Refining a minibinder against an AbiEi family antitoxin domain protein

The target is a type IV toxin-antitoxin system AbiEi family antitoxin domain-containing protein from Sphingomonadaceae, and the starting design is a minibinder of 94 residues. All structures and outcomes here are computed predictions, and none has been tested by experiment.

Target sequence: MQSKLLPTELGFTEQSTPEGYPLTTATPERAILELLHLAPKEFDLVEASQIVEGMTSLRPKPMQSLLETCASVKVRRLFLYLVERAGLPLMRHLDVEQIDLGSGDRSHVKMGCYVPKYRLLLPRELVSNGS

Starting design: QKKKISFSIIYIKKNRILIMLIITFDEDKDLPVKVTFPDGSSLTITYDAKTKTLRFTFIDGGKKIEVEIKNPLKKDKRITIRTPDGNILIIFYN

Predicted starting complex, target first:
């Protein structure tokens, strides 16, 4: 069973510490998808939405490439919903039709509110506060 | 071939991802890494190959948090550290 969320060749930069040790840093585009993958079990969805709201400088081309290659339908749908909910300009620069959203309903919570456009079940706070 | 230890670290402050790091190193070599973040906080990561012990020392505003992981190659673990000031450090294996 393959469990890798994102391709190893996308969304990284390299740098070194003053001591000369190599450090690999994820770009913001990769980092937010990795964080959303940890939600809700390892990271709160409302907190994740607040982080997305502040990400006003996500670059469309790198983001598109990561979204097209992301292995998780839930992560792709969640990211697009949160960007749309936040009103980020990124949304109008994404080619959503090229991003495979899969089939069927997905749920991040046992009891919540359904978002028909993305076929997601999410906490009430993320749906009732979307205006 | 020599085995490597690989993990990811996400540091979040005030609902902003300050950095995500990926650290990969040989299990038989010591690792001293220090990262200073733009807000002046710092994270020190050490691995002692003799004791197979990985240590994270996070310092922010004079407050210090330490986490120790023994035998990291044998663990499939995710660790979330939340500070009272709302900072979050997430450590997970790749």
């Amino acid at each position: 069973m393959q469990s890798k969320l994102l391709p190893t060749e996308l969304g990284f930069t390299e740098q070194s510490t003053p001591e000369g040790y190599p450090l690999t840093t994820a770009t913001p585009e990769r980092a937010i998808l990795e964080l959303l993958h940890l939600a809700p079990k390892e990271f709160d969805l409302v907190e994740a939405s607040q982080i997305v709201e502040g990400m006003t400088s996500l670059r469309p081309k790198p983001m598109q490439s990561l979204l097209e290659t992301c292995a998780s339908v839930k992560v792709r749908r969640l990211f697009l919903y949160l960007v749309e909910r936040a009103g980020l300009p990124l949304m109008r620069h994404l080619d959503v039709e090229q991003i495979d959203l899969g089939s069927g309903d997905r749920s991040h919570v046992k009891m919540g509110c359904y978002v028909p456009k993305y076929r997601l079940l999410l906490p009430r706070e993320l749906v009732s506060n979307g205006s | 071939q020599k085995k490597k230890i690989s993990f990811s670290i996400i540091y979040i402050k005030k609902n902003r991802i300050l950095i995500m790091l990926i650290i990969t190193f040989d299990e038989d070599k010591d690792l001293p890494v220090k990262v200073t973040f733009p807000d002046g906080s710092s994270l020190t990561i050490t691995y002692d190959a003799k004791t197979k012990t990985l240590r994270f020392t996070f310092i922010d505003g004079g407050k210090k948090i330490e986490v120790e992981i023994k035998n990291p190659l044998k663990k499939d673990k995710r660790i979330t550290i939340r500070t009272p000031d709302g900072n979050i450090l997430i450590i997970f294996y790749n």

The binder meets the target mainly through its strands. Its I10, I12 and I17 lie against a hydrophobic surface formed by target A31, I32, L35, F43 and I51, while its I88, I90 and F92 cover target L38 and F43. Binder M20 and I22, in the second strand, form backbone-to-backbone hydrogen bonds with target A26 and T24.

Elsewhere, binder L31, P32 and V33 gather around target Y21, and binder R78 rests on target L38 and E42. Polar links join binder N15 to target Q50 and binder R82 to target E47. Each trial makes one mutation in the current lead, the best design so far, which at first is the starting design.

1. R82→Q replaces the arginine in the binder's seventh strand that forms a salt bridge with target E47. Once it is introduced, the design is predicted to become a much weaker binder, and the current lead stands. No reliable bound arrangement emerges. Glutamine is shorter and uncharged, so loss of the charge pair is a plausible cause.

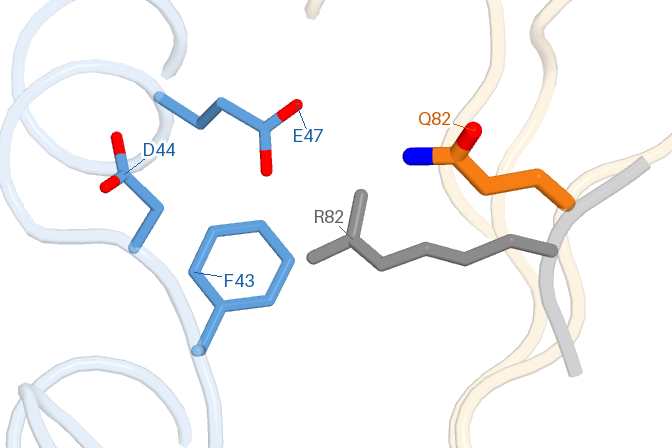
R82→Q near target F43, D44 and E47, with the old side chain in gray, the new one in orange and target residues in blue. These views use one predicted model apiece and draw its polar contacts as dashes; the description keeps to bonds found in a majority of the models.

2. N15→Q lengthens a binder loop residue that lies against target Q50 and hydrogen bonds to it. The computed binding verdict is steady, so the current lead is unchanged. The glutamine lacks the hydrogen bond but rests on target Q50 and I51, suggesting that side-chain contact can serve about as well here.

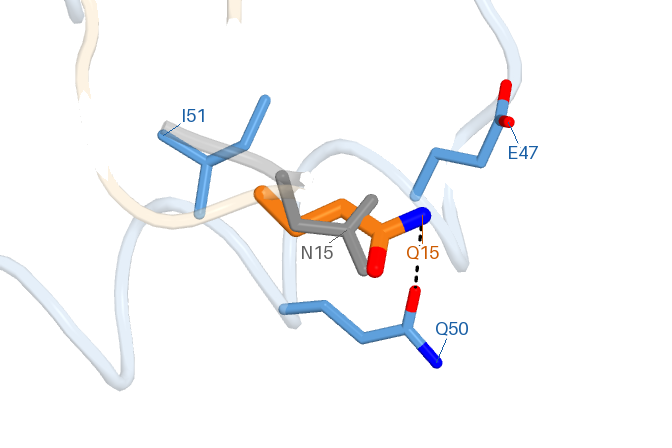
N15→Q beside target E47, Q50 and I51.

3. L21→R puts a charge in the binder's second strand, where leucine only grazes target T24 and T25. The mutation is expected to lower affinity sharply and is dropped. The complex can no longer be modelled with confidence. The leucine's faint contacts do not explain this, though arginine might disturb the strand that pairs with the target's backbone.

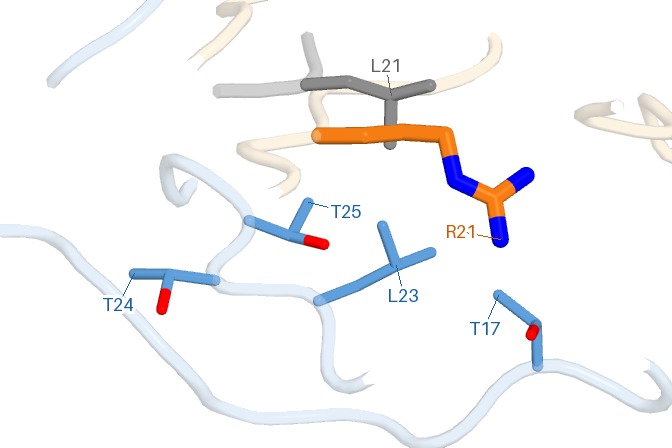
L21→R with target T17, L23, T24 and T25.

4. R16→L removes a charge from the same strand, at a residue that just brushes target I51. With it, the modelled design binds neither more tightly nor more weakly, and the current lead stays. The leucine finds no lasting contact with the target, so this side chain probably contributes little to the interface.

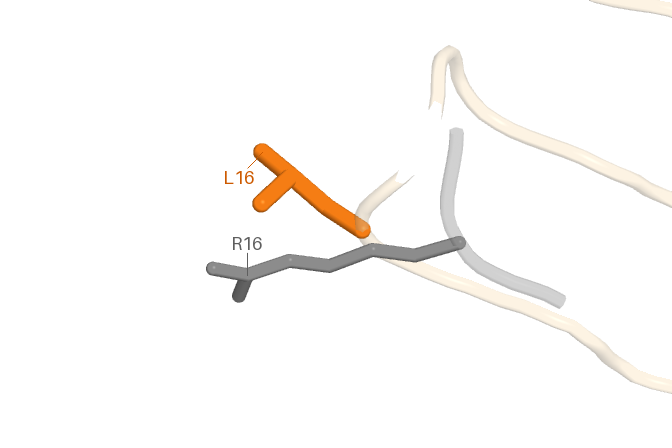
R16→L, with no target residue near enough to be drawn.

5. F92→V shrinks a residue in the binder's eighth strand that sits against target L38. The predicted verdict on binding is little change, and the mutation is not kept. Valine hardly reaches target L38, and binder L31 loses its contact with target Y21. The full bulk of the aromatic ring appears dispensable in this design.

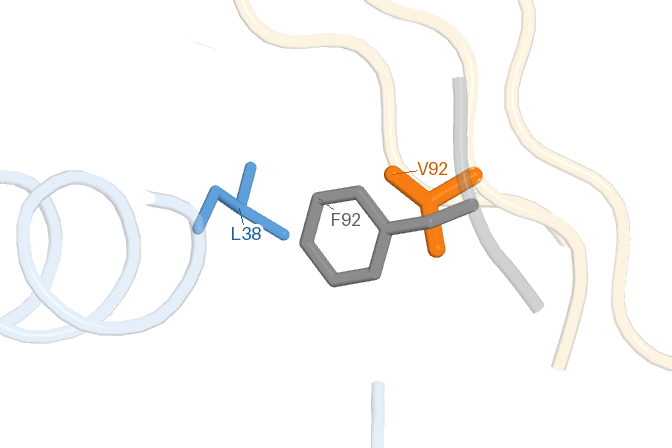
F92→V next to target L38.

6. N15→G removes the binder side chain that touches and hydrogen bonds to target Q50. This is expected to lower affinity, so asparagine remains. Glycine only skims target I51. Binder K34 gains a backbone hydrogen bond to target Y21, but binder I22 and L31 lose their packing against target T24 and Y21, respectively. Since glutamine is tolerated without the Q50 hydrogen bond, lost packing or a more flexible loop is the likelier cause.

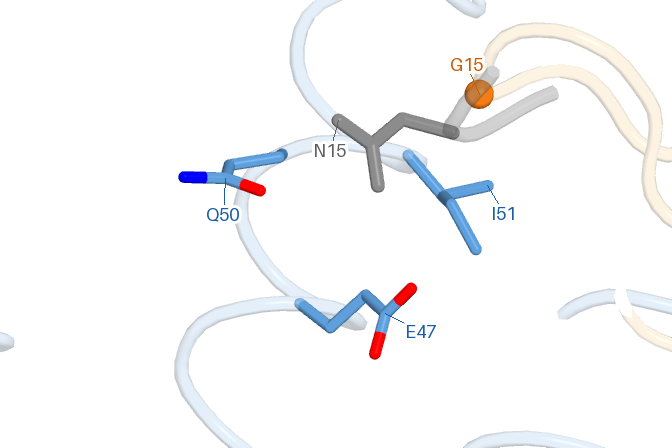
N15→G beside target E47, Q50 and I51.

7. L31→A trims a leucine in the binder's third strand that leans on target Y21. Once it is made, predicted binding is about as strong as before, and the current lead is retained. Alanine makes only glancing contact with the tyrosine, which suggests that the leucine's contact carries little weight.

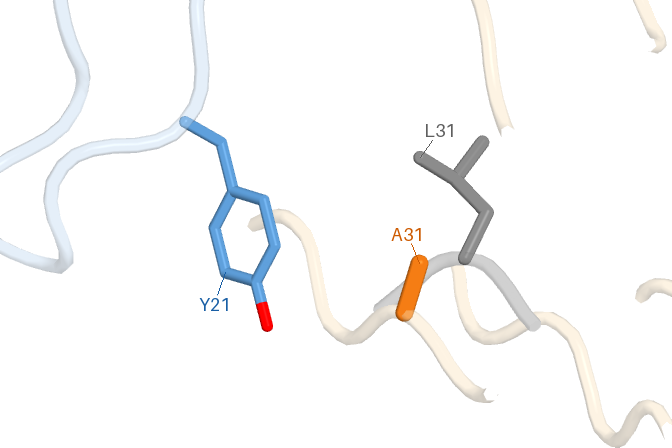
L31→A next to target Y21.

8. M20→R replaces a binder methionine that lies across target A26, A31 and E34 and shares a backbone hydrogen bond with A26. The computed verdict is worsened binding, and the mutation is set aside. Arginine keeps the backbone bond and the A26 and E34 contacts, and even adds a salt bridge to E34. However, it loses target A31, and binder N15 loses its hydrogen bond to target Q50. The charge pair apparently cannot make up for methionine's hydrophobic fit.

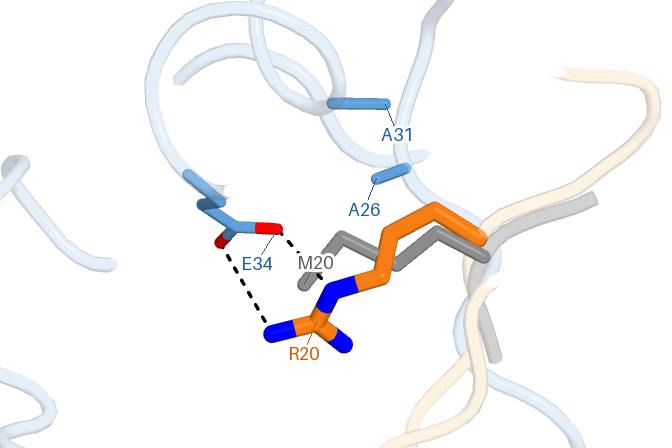
M20→R with target A26, A31 and E34.

9. I90→W enlarges a residue in the binder's eighth strand that nestles against target L38 and F43. Affinity is expected to fall steeply, and the current lead holds. There is no trustworthy bound structure to inspect, but the indole ring may be too large for the space that isoleucine fills.

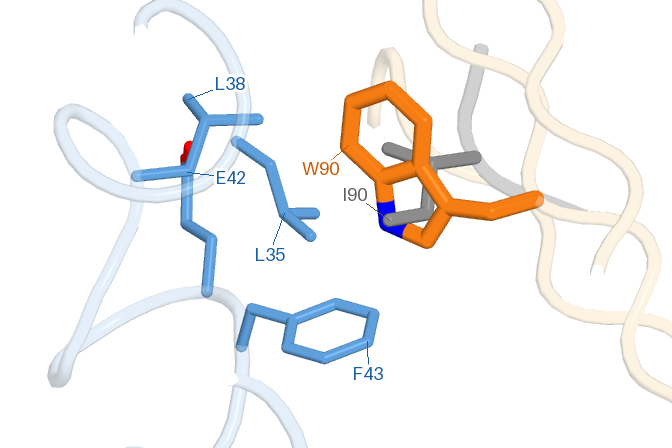
I90→W among target L35, L38, E42 and F43.

10. M20→K puts lysine in place of the binder methionine that contacts target A26, A31 and E34. Once it is introduced, the design becomes a weaker binder in the prediction, so methionine stays. Like arginine, lysine preserves the backbone bond and forms a salt bridge with target E34 while giving up target A31. The repeated pattern points to the value of nonpolar contact with that alanine.

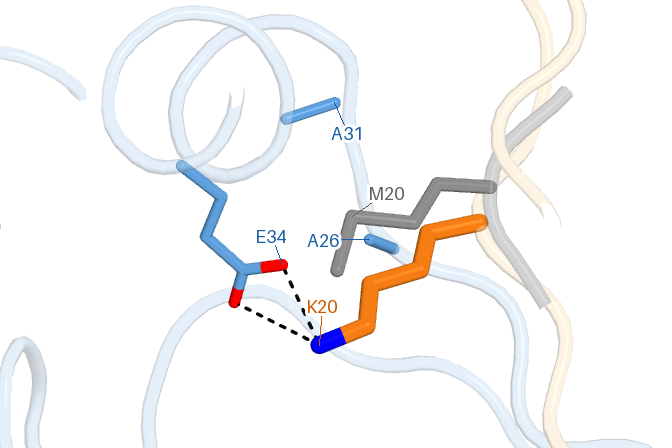
M20→K with target A26, A31 and E34.

11. M20→I exchanges the same methionine, spanning target A26, A31 and E34, for a branched hydrophobic residue. The modelled verdict is greatly worsened binding, and the mutation is discarded. The binder's placement becomes uncertain. Hydrophobicity alone seems insufficient: isoleucine branches close to the backbone and may not fit where the long, flexible methionine does.

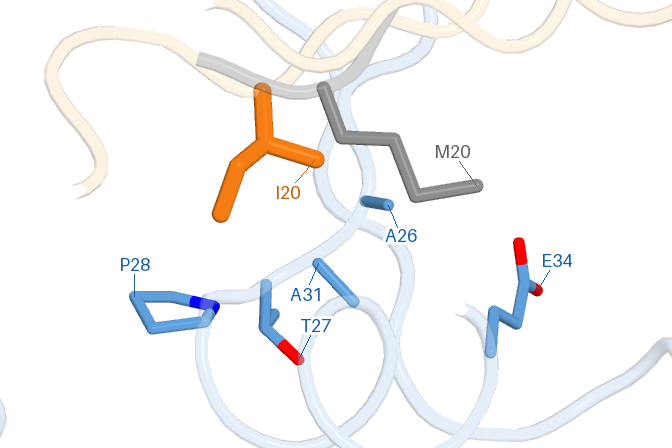
M20→I near target A26, T27, P28, A31 and E34.

12. P32→I replaces a proline in the binder's third strand that touches target Y21. The mutation is expected to raise affinity, and this design becomes the current lead. The new isoleucine has no persistent target contact of its own. Instead, binder I22 gains contact with target T25 and binder V35 with target L23, while the hydrogen bond from binder N15 to target Q50 disappears. Proline restricts the backbone and lacks an amide hydrogen, so replacing it may let the sheet settle more closely on the target.

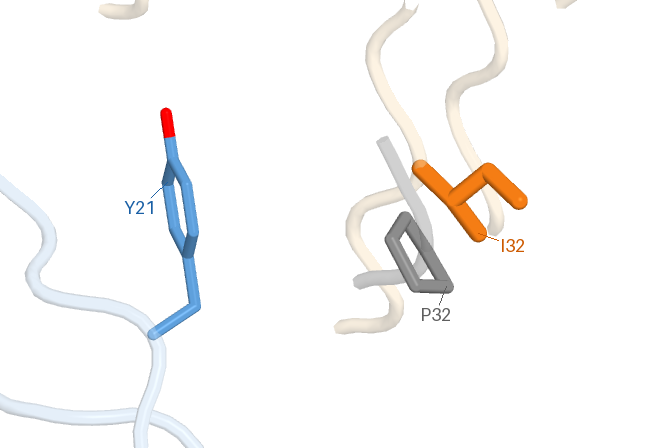
P32→I next to target Y21.

13. K34→L, made with P32→I in place, changes a third-strand lysine that lightly touches target T17 and E19. With this mutation the design is predicted to bind more weakly, and lysine is kept. Leucine does press against target E19, but a nonpolar group is probably a poorer neighbor for that acidic residue than a positive charge.

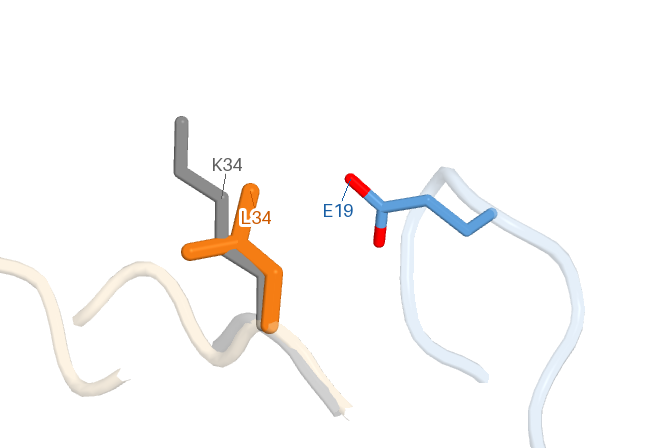
K34→L next to target E19.

14. I90→S puts a small polar residue where the binder's isoleucine meets target L38 and F43. The predicted verdict is far poorer binding, leaving the current lead as it is. No dependable complex is obtained. Taken with the tryptophan result, this suggests that the site needs a hydrophobic side chain of moderate size.

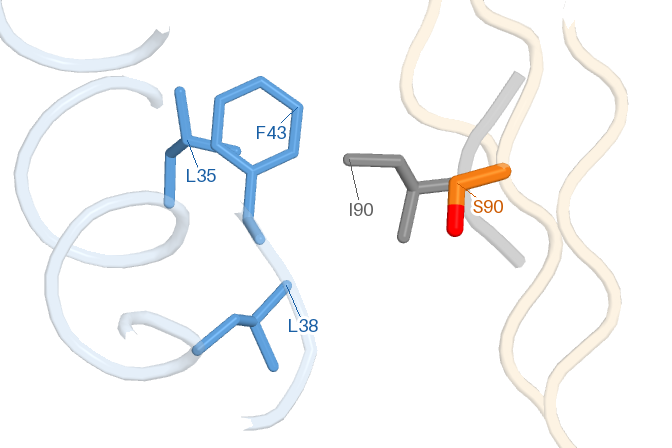
I90→S among target L35, L38 and F43.

15. I22→H alters a second-strand binder residue that now contacts target F12, T24, T25 and A26 and pairs with the backbone of T24. It is expected to reduce affinity greatly and is not adopted. Histidine retains the backbone hydrogen bond but none of the packing, and binder V35 loses target L23. The small polar ring seems unable to take over isoleucine's contacts.

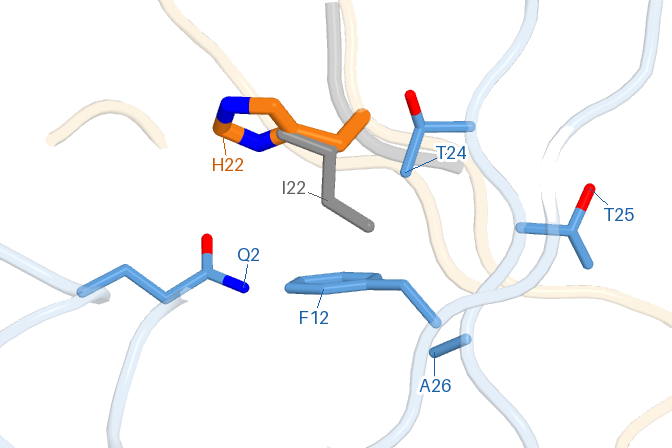
I22→H with target Q2, F12, T24, T25 and A26.

16. I10→W enlarges a residue in the binder's first strand that rests on target L35. Once it is introduced, the design is computed to be a far weaker binder, so isoleucine remains. The binder cannot be placed with any certainty. Tryptophan may crowd the target's helical surface and hold the neighboring strands away.

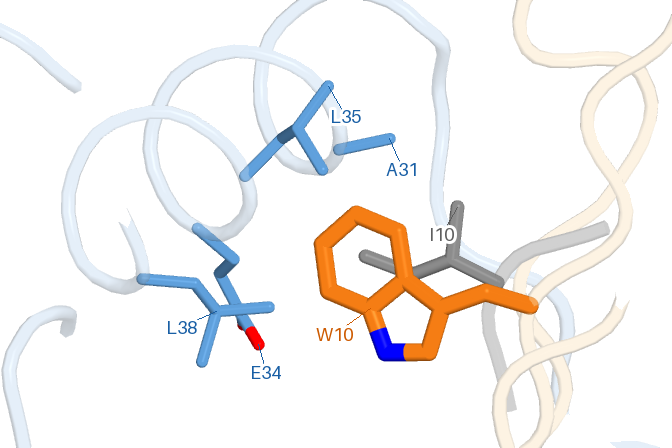
I10→W near target A31, E34, L35 and L38.

17. I22→Y puts tyrosine in place of the binder isoleucine that contacts target F12, T24, T25 and A26. The predicted binding verdict is improved, and the mutation joins P32→I in the current lead. Tyrosine keeps those contacts and the backbone bond to T24, reaches target M1, and hydrogen bonds to target R30 and E34. Binder S8 also gains a hydrogen bond to the backbone of target M1, and binder F92 meets target Q2. Unlike histidine, tyrosine appears to supply enough nonpolar surface while carrying a hydroxyl out to polar partners.

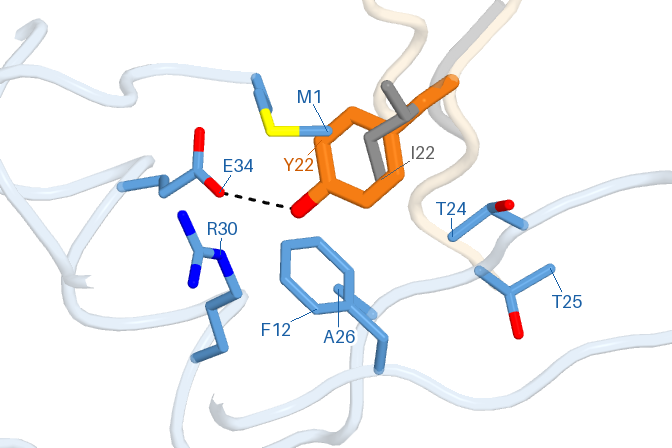
I22→Y among target M1, F12, T24, T25, A26, R30 and E34.

The best design overall is P32→I/I22→Y, which is predicted to bind far better than the starting design.

Final sequence: QKKKISFSIIYIKKNRILIMLYITFDEDKDLIVKVTFPDGSSLTITYDAKTKTLRFTFIDGGKKIEVEIKNPLKKDKRITIRTPDGNILIIFYN

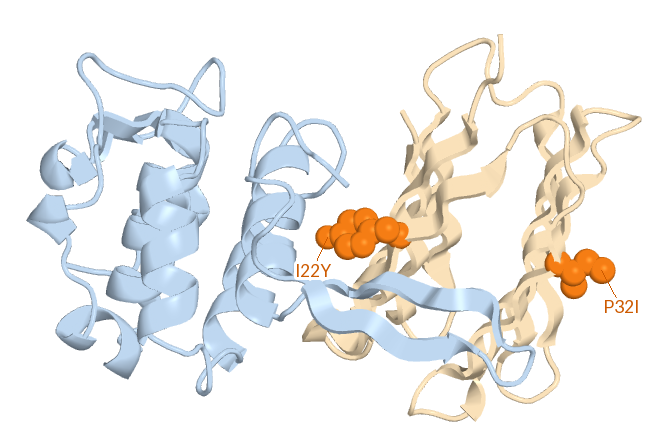
The whole final complex, with the target in pale blue, the binder in pale orange and the side chains of P32→I/I22→Y as orange spheres.

For this target, the predictions favor a binder whose second strand pairs with the backbone of target T24 and A26 and carries closely fitting side chains. At binder position 20, methionine reaches target A31 and does better than positively charged residues or isoleucine. At position 22, tyrosine combines packing around target F12 with hydrogen bonds to target R30 and E34, whereas histidine fares badly.

They also favor medium-sized hydrophobic residues over target L35, L38, F43 and I51. Keep isoleucine at binder positions 10 and 90, avoiding tryptophan at either and serine at 90. Binder I12, I17 and I88 share this surface, although no trial tests them. Keep binder R82 opposite target E47 and binder K34 near target E19, prefer isoleucine to proline at binder position 32, and avoid glycine at 15 and arginine at 21. Binder positions 16, 31 and 92 each accept the one substitution tried in the starting design, as position 15 accepts glutamine, with little change in predicted binding.